The target is an acyl carrier protein from an unclassified Crossiella.

Target sequence: MSTVDTLDSYRQELLDTVAEILGDKVQPDDHFLDVRGDSLTAAIINDRLIATRGCGVELSLFFESETLGELADHWASLVTEAKAAESEAVNHG

Starting binder sequence: MKKKSKKSKEEERRERIEEQLKEKEEGEEIAKEVLEEYGDESDEIRIYLAAERAAEEYGDSHVKLAVNLIRTYLRRLR

The two are predicted to dock like this:
Amino acid sequence: MSTVDTLDSYRQELLDTVAEILGDKVQPDDHFLDVRGDSLTAAIINDRLIATRGCGVELSLFFESETLGELADHWASLVTEAKAAESEAVNHG
Amino acid sequence: MKKKSKKSKEEERRERIEEQLKEKEEGEEIAKEVLEEYGDESDEIRIYLAAERAAEEYGDSHVKLAVNLIRTYLRRLR
Repeated sequence: MSTVDTLDSYRQELLDTVAEILGDKVQPDDHFLDVRGDSLTAAIINDRLIATRGCGVELSLFFESETLGELADHWASLVTEAKAAESEAVNHG
Repeated sequence: MKKKSKKSKEEERRERIEEQLKEKEEGEEIAKEVLEEYGDESDEIRIYLAAERAAEEYGDSHVKLAVNLIRTYLRRLR
């Protein structure tokens, strides 16, 4: 299984979660504020990401990322790194 | 007599970001204070206390935020 395919899957998962909570479609080039994001929805989205994959992002990053795509890239990398570390421990434990 | 300059798009965006970061920090502070001060209370009571404190200090706008944040923190403690 390609790491690139897995990263794309996690990127899309973040975007889908944002769209679900905000109730509208979003694009990678959107800024969170421009799709009517705020502190409350950032908290709700991040809680969902933590519940689903065990990690979220710093809440400030929802506002400080230039685009949702950047946010998604960051989260996807964190999830991928956590899964890789988990696989190493299991394989040799 | 000076004319008021129109705010740039970037300046307006930064002000909106700063408003949201301040709101986030206010909600986080309330949630953390309730966790620390009422550590022996049930989850449900601490959620209620976070809502009550948010309403008192800031008004209805912070109630849902504080409630969501304290629920996240309580999940991580379990």

Every structure and binding outcome described here is predicted by computation, and none has been measured.

In the first round, K24L in the binder gives what is likely a better binder than the starting design. In the binder's first helix, K24 lies against target L59 and S60. Leucine keeps L59, leaves S60 and reaches S39 and F63. A nonpolar side chain probably suits this largely hydrophobic patch better than a charged one. The variant becomes the running best.

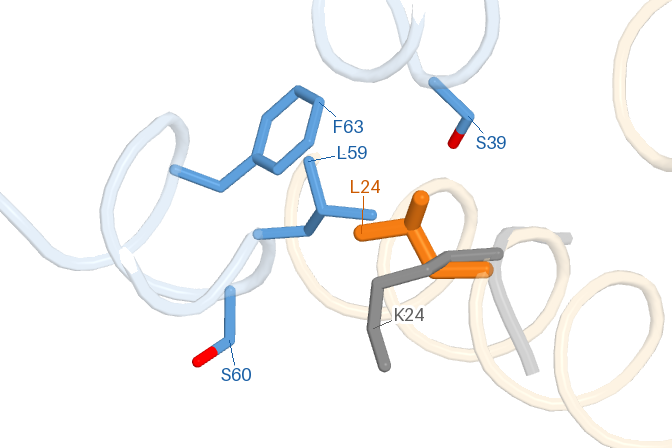
K24L beside target S39, L59, S60 and F63, with the old side chain in gray, the new one in orange and target residues in blue. Throughout, dashed lines are the polar contacts of just the one model drawn; the text follows the consensus of the predictions, so the two can differ.

With R13V and L69S, predicted binding trails that of the running best by a wide margin. Binder R13 normally rests on target H31 and forms a salt bridge with D34, while L69, in the third helix, covers target A43. The variant cannot be placed reliably on the target, so its contacts are unknown. Losing the charge pair, the nonpolar cover or both could be responsible, and neither substitution is kept.

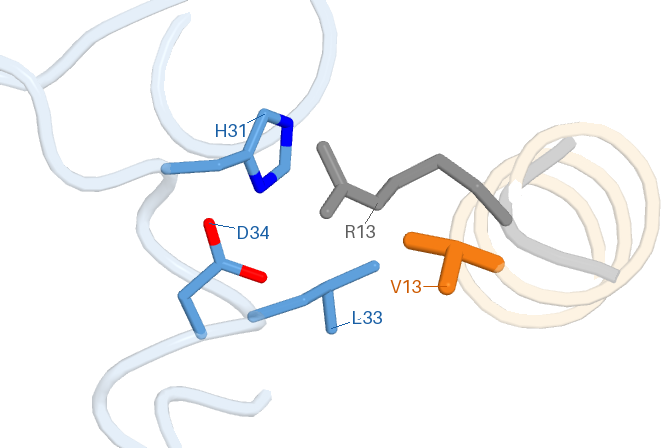
R13V, with the variant laid onto the earlier design's pose, near target H31, L33 and D34.

For T72S, the computed binding is essentially unchanged. Serine preserves the hydrogen bond from threonine to target D47, suggesting that the hydroxyl matters more than the methyl group. Binder R75 gains contact with target I50, while binder I17 loses target H31. The running best retains threonine.

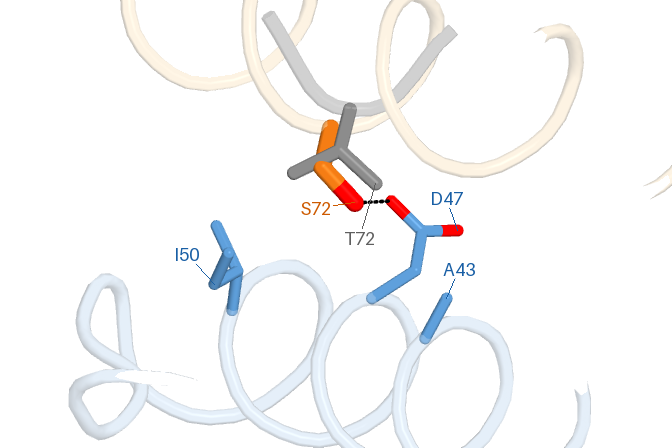
T72S with target A43, D47 and I50.

Relative to the running best, Q20N with N68V makes the predicted interaction stronger. The shorter amide at binder position 20 still touches target D38 and F63 and preserves the hydrogen bonds with S39. Binder N68 only grazes target L40, A43 and I44, whereas valine settles against A43 and I44, and binder L65 gains L40. Better nonpolar packing is a plausible explanation, although neither substitution is tested alone. Both are carried forward.

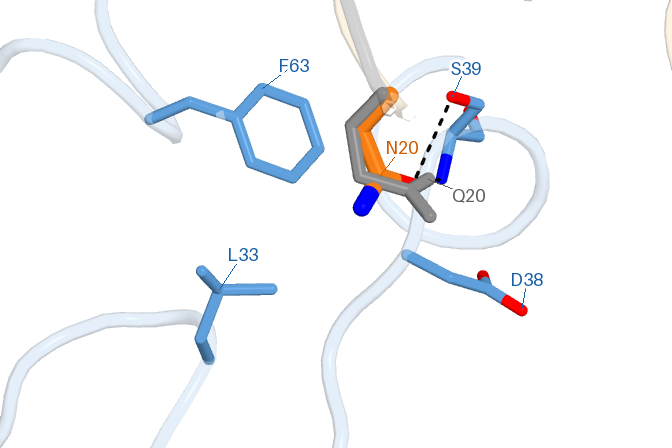
Q20N among target L33, D38, S39 and F63.

Following L24V and R76I, modelled binding is about the same. Valine at binder position 24 holds target S39 and L59 but falls short of F63. Isoleucine at 76 touches target I50, as arginine does. The substitutions may each be harmless or may offset one another, and neither is adopted.

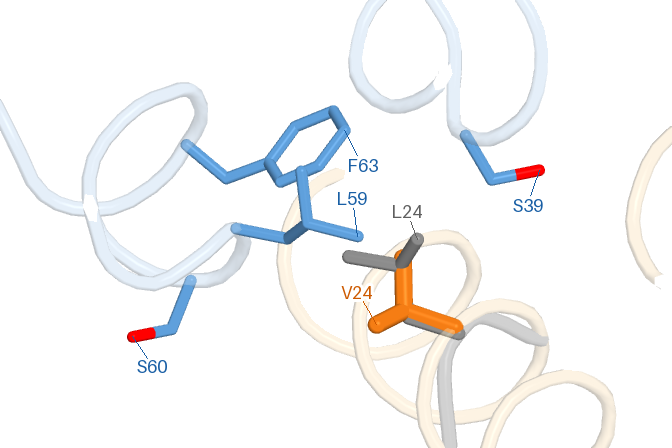
L24V beside target S39, L59, S60 and F63.

K64R and R76K in the binder leave it likely on par with the running best. Arginine at 64 leans on target L40 just as lysine does, while lysine at 76 makes only glancing contact with target I50. Both positions stay positively charged with no salt bridge to gain or lose, which may explain the indifference. The pair is set aside.

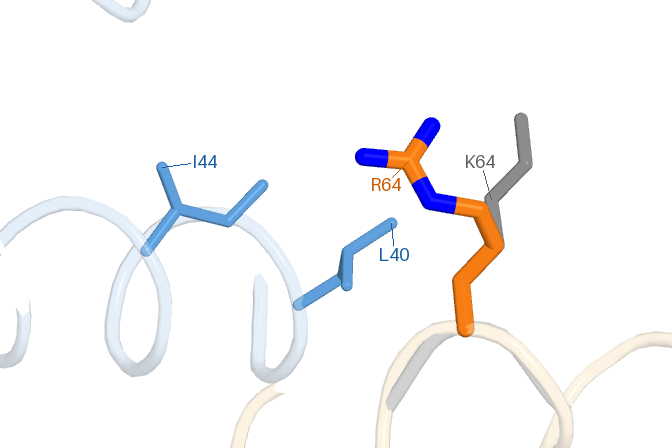
K64R next to target L40 and I44.

Predicted binding by the L24F variant falls far below that of the running best. The ring retains leucine's contacts with target S39, L59 and F63 and adds A42. Elsewhere, binder R16 gains a hydrogen bond to the backbone of target L33, but binder I17 loses target H31 and binder L65 loses target L40. The rigid ring may be too bulky, shifting both helices despite touching more of the target itself. Leucine stays.

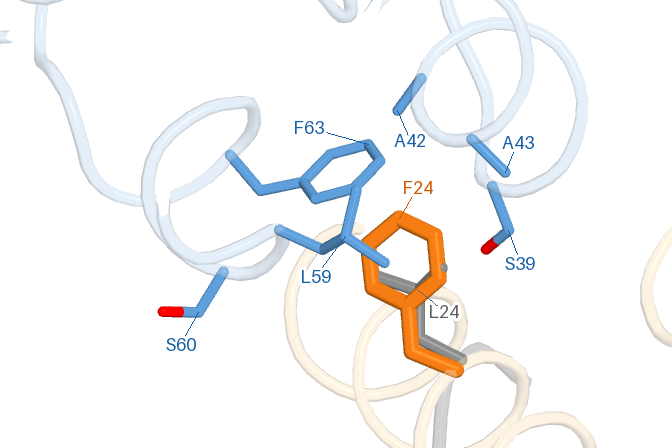
L24F among target S39, A42, A43, L59, S60 and F63.

T72S returns, now alongside N20 and V68, and the prediction is unchanged relative to the running best. Serine again maintains the hydrogen bond to target D47, and binder R75 again picks up target I50. Either hydroxyl residue appears adequate, and threonine remains.

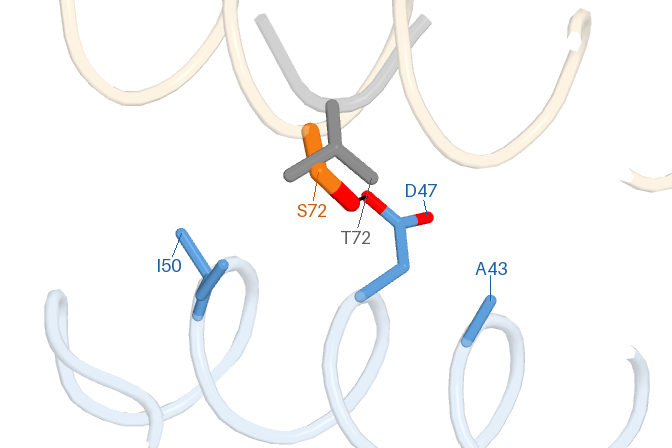
T72S near target A43, D47 and I50.

Together, I17S and L65F make the computed interaction much weaker. Binder I17 packs against target H31 and F63, whereas the small, polar serine scarcely reaches L33 and F63. At binder position 65, phenylalanine keeps target L40 but gives up leucine's contact with S39. Both helices thus lose packing, and the cost cannot be assigned to one substitution. Both are discarded.

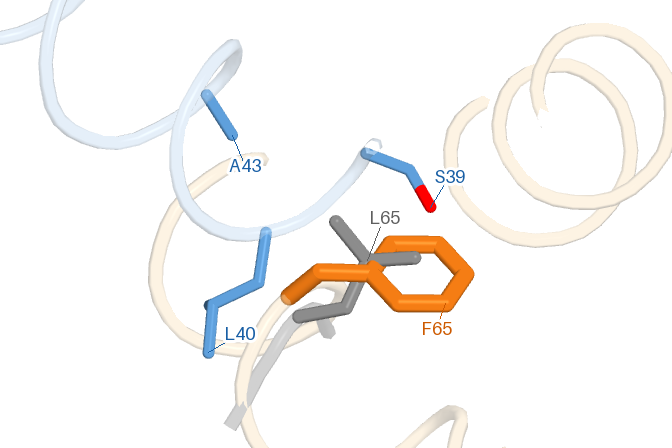
L65F with target S39, L40 and A43.

Following R13H and R75M, predicted binding is reduced. Histidine at binder position 13 hydrogen bonds to target H31 and touches L33, but the salt bridge to D34 is gone. Methionine at 75 lies against target D47, I50 and A51, without arginine's salt bridge to D47. The new contacts apparently do not make up for the lost charge pairing, though the share of each site is unknown. The arginines stay.

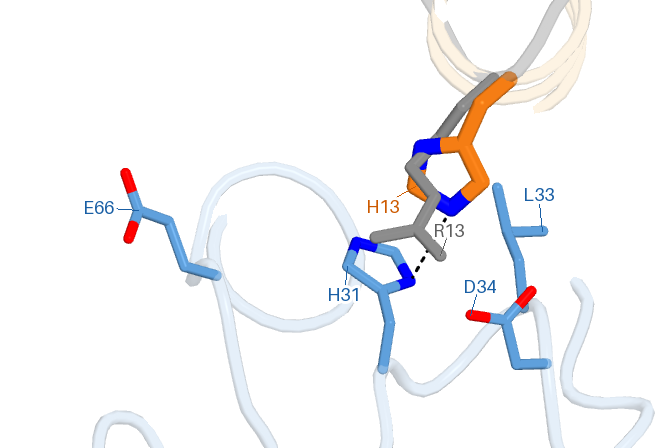
R13H near target H31, L33, D34 and E66.

L24M and L69I in the binder make it likely poorer than the running best. Methionine keeps target S39 and L59 but misses F63, and isoleucine at 69 touches target L59 in place of A43. Binder N20 also loses target D38, and binder L65 loses target L40. Since both replacements are hydrophobic, side-chain shape is the probable issue. Neither is kept.

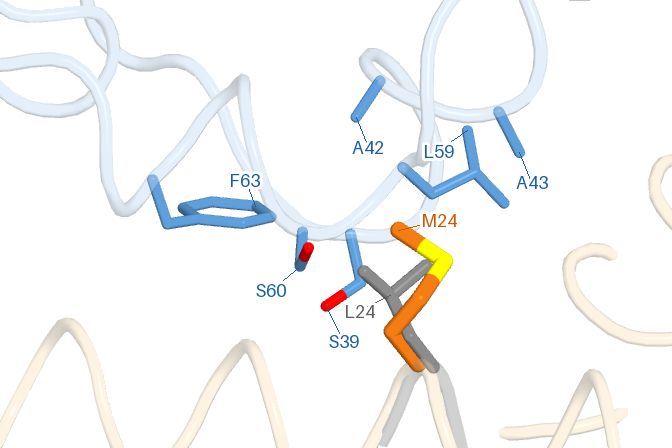
L24M among target S39, A42, A43, L59, S60 and F63.

With T72S and R76L, modelled binding surpasses that of the running best. Binder S72 retains the hydrogen bond to target D47 and adds one through its own backbone. Leucine takes over arginine's contact with target I50, and binder R75 now packs against target D47 and I50 as well. Because T72S alone makes no clear difference, the gain probably comes from L76 or from its pairing with serine. Leucine is a natural partner for the nonpolar I50, and both substitutions enter the running best.

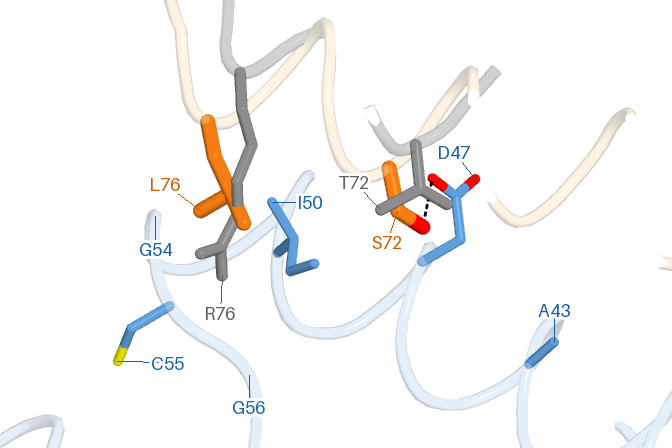
T72S and R76L with target A43, D47, I50 and G54.

For S5G, the predicted binding stays about level. This position lies in a loop near the binder's N-terminus, and neither serine nor glycine touches the target consistently, so little effect is expected. Serine is retained.

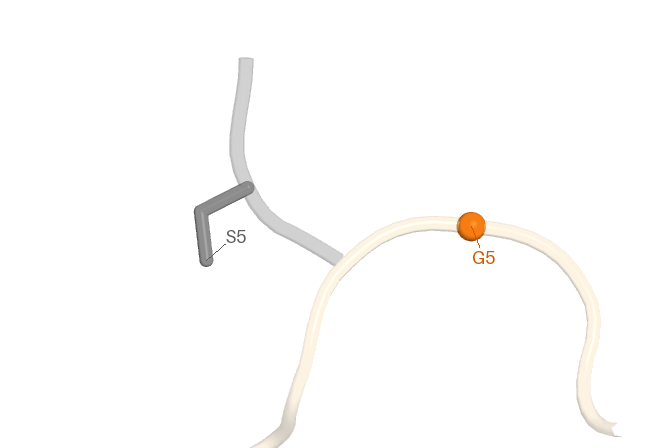
S5G, with the old binder laid onto the new pose and no target residue close enough to be drawn.

Relative to the running best, L76Y makes the predicted interaction weaker. Leucine rests on target I50, but tyrosine finds no stable contact. The backbone hydrogen bond from binder S72 and the packing of binder R75, both with target D47, also disappear. The large ring seems to fit poorly and loosen this end of the helix, so leucine remains.

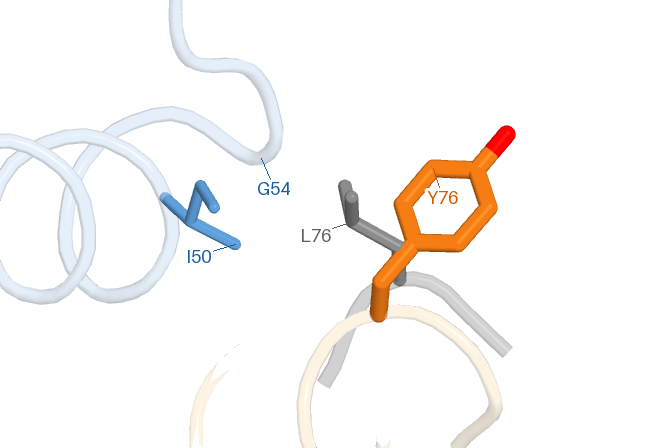
L76Y near target I50 and G54.

Following L24M and L69F, computed binding is sharply reduced. This time methionine keeps all of leucine's target partners, and phenylalanine at 69 touches target L59 as well as A43. However, binder L21 loses target F63 and binder L65 loses target L40. The larger drop than with L24M and L69I suggests that an aromatic ring crowds position 69. The pair is rejected.

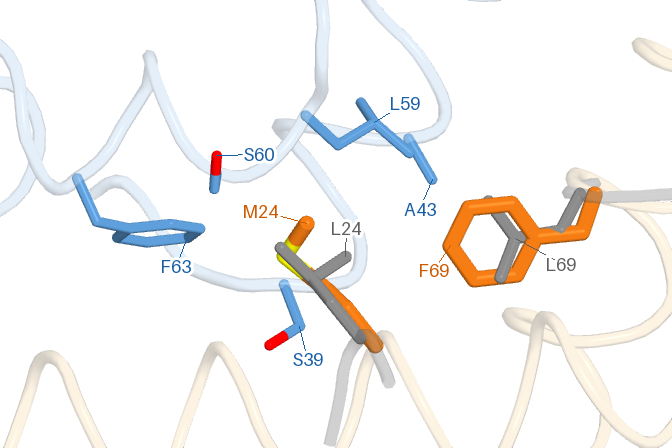
L24M and L69F with target S39, A43, L59, S60 and F63.

L21F and L65I in the binder likely leave it poorer than the running best. Phenylalanine at 21 keeps target S60 and F63 and extends to E64, while isoleucine at 65 holds target L40 but loses S39. The same loss accompanies L65F, hinting that leucine's shape matters here, although both tests include another substitution. Neither change is retained.

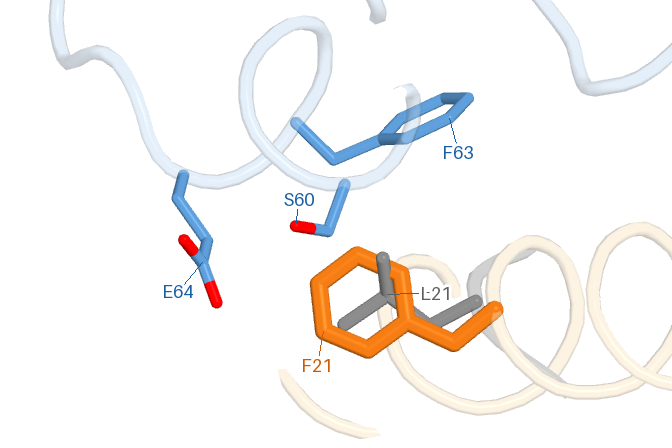
L21F beside target S60, F63 and E64.

The best design overall comes from the twelfth round and carries Q20N, K24L, N68V, T72S and R76L. It is predicted to bind far better than the starting design, with a confidently modelled interface.

Final binder sequence: MKKKSKKSKEEERRERIEENLKELEEGEEIAKEVLEEYGDESDEIRIYLAAERAAEEYGDSHVKLAVVLIRSYLRLLR

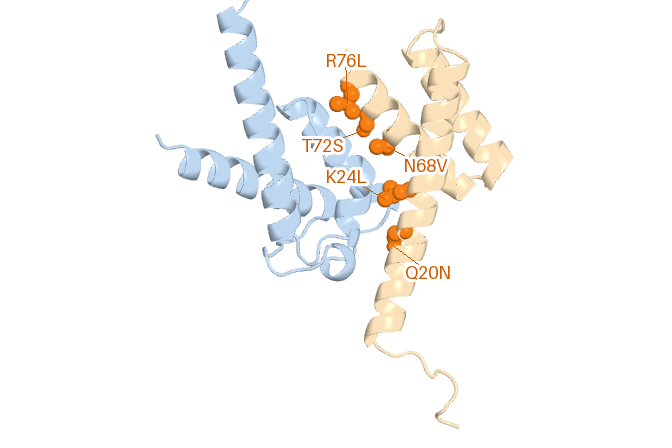
The whole final complex, with the target in pale blue, the binder in pale orange and side chains that differ from the start as orange spheres.

For this target, the predictions favor moderately sized aliphatic side chains framed by polar anchors. In the binder's first helix, I17, L21 and L24 gather around target F63, with L24 also covering L59. An amide at binder position 20 hydrogen bonds to target S39, as does binder E23. In the third helix, L65, V68 and L69 cover the target surface formed by L40, A43 and I44, and L76 meets target I50. The favored designs keep arginine at binder position 13 for target D34, and both a small hydroxyl residue at 72 and arginine at 75 for target D47. Binder position 64 accepts lysine or arginine.

The predictions argue against aromatic rings at binder positions 24 and 76, and less directly at 21, 65 and 69, where they appear only in paired substitutions. With the same caveat, they disfavor small polar residues at 17 and 69, isoleucine in place of L65 or L69, and removal of the salt bridges. A larger side chain that touches more of the target can still lower predicted binding, probably by disturbing the fit of its neighbors.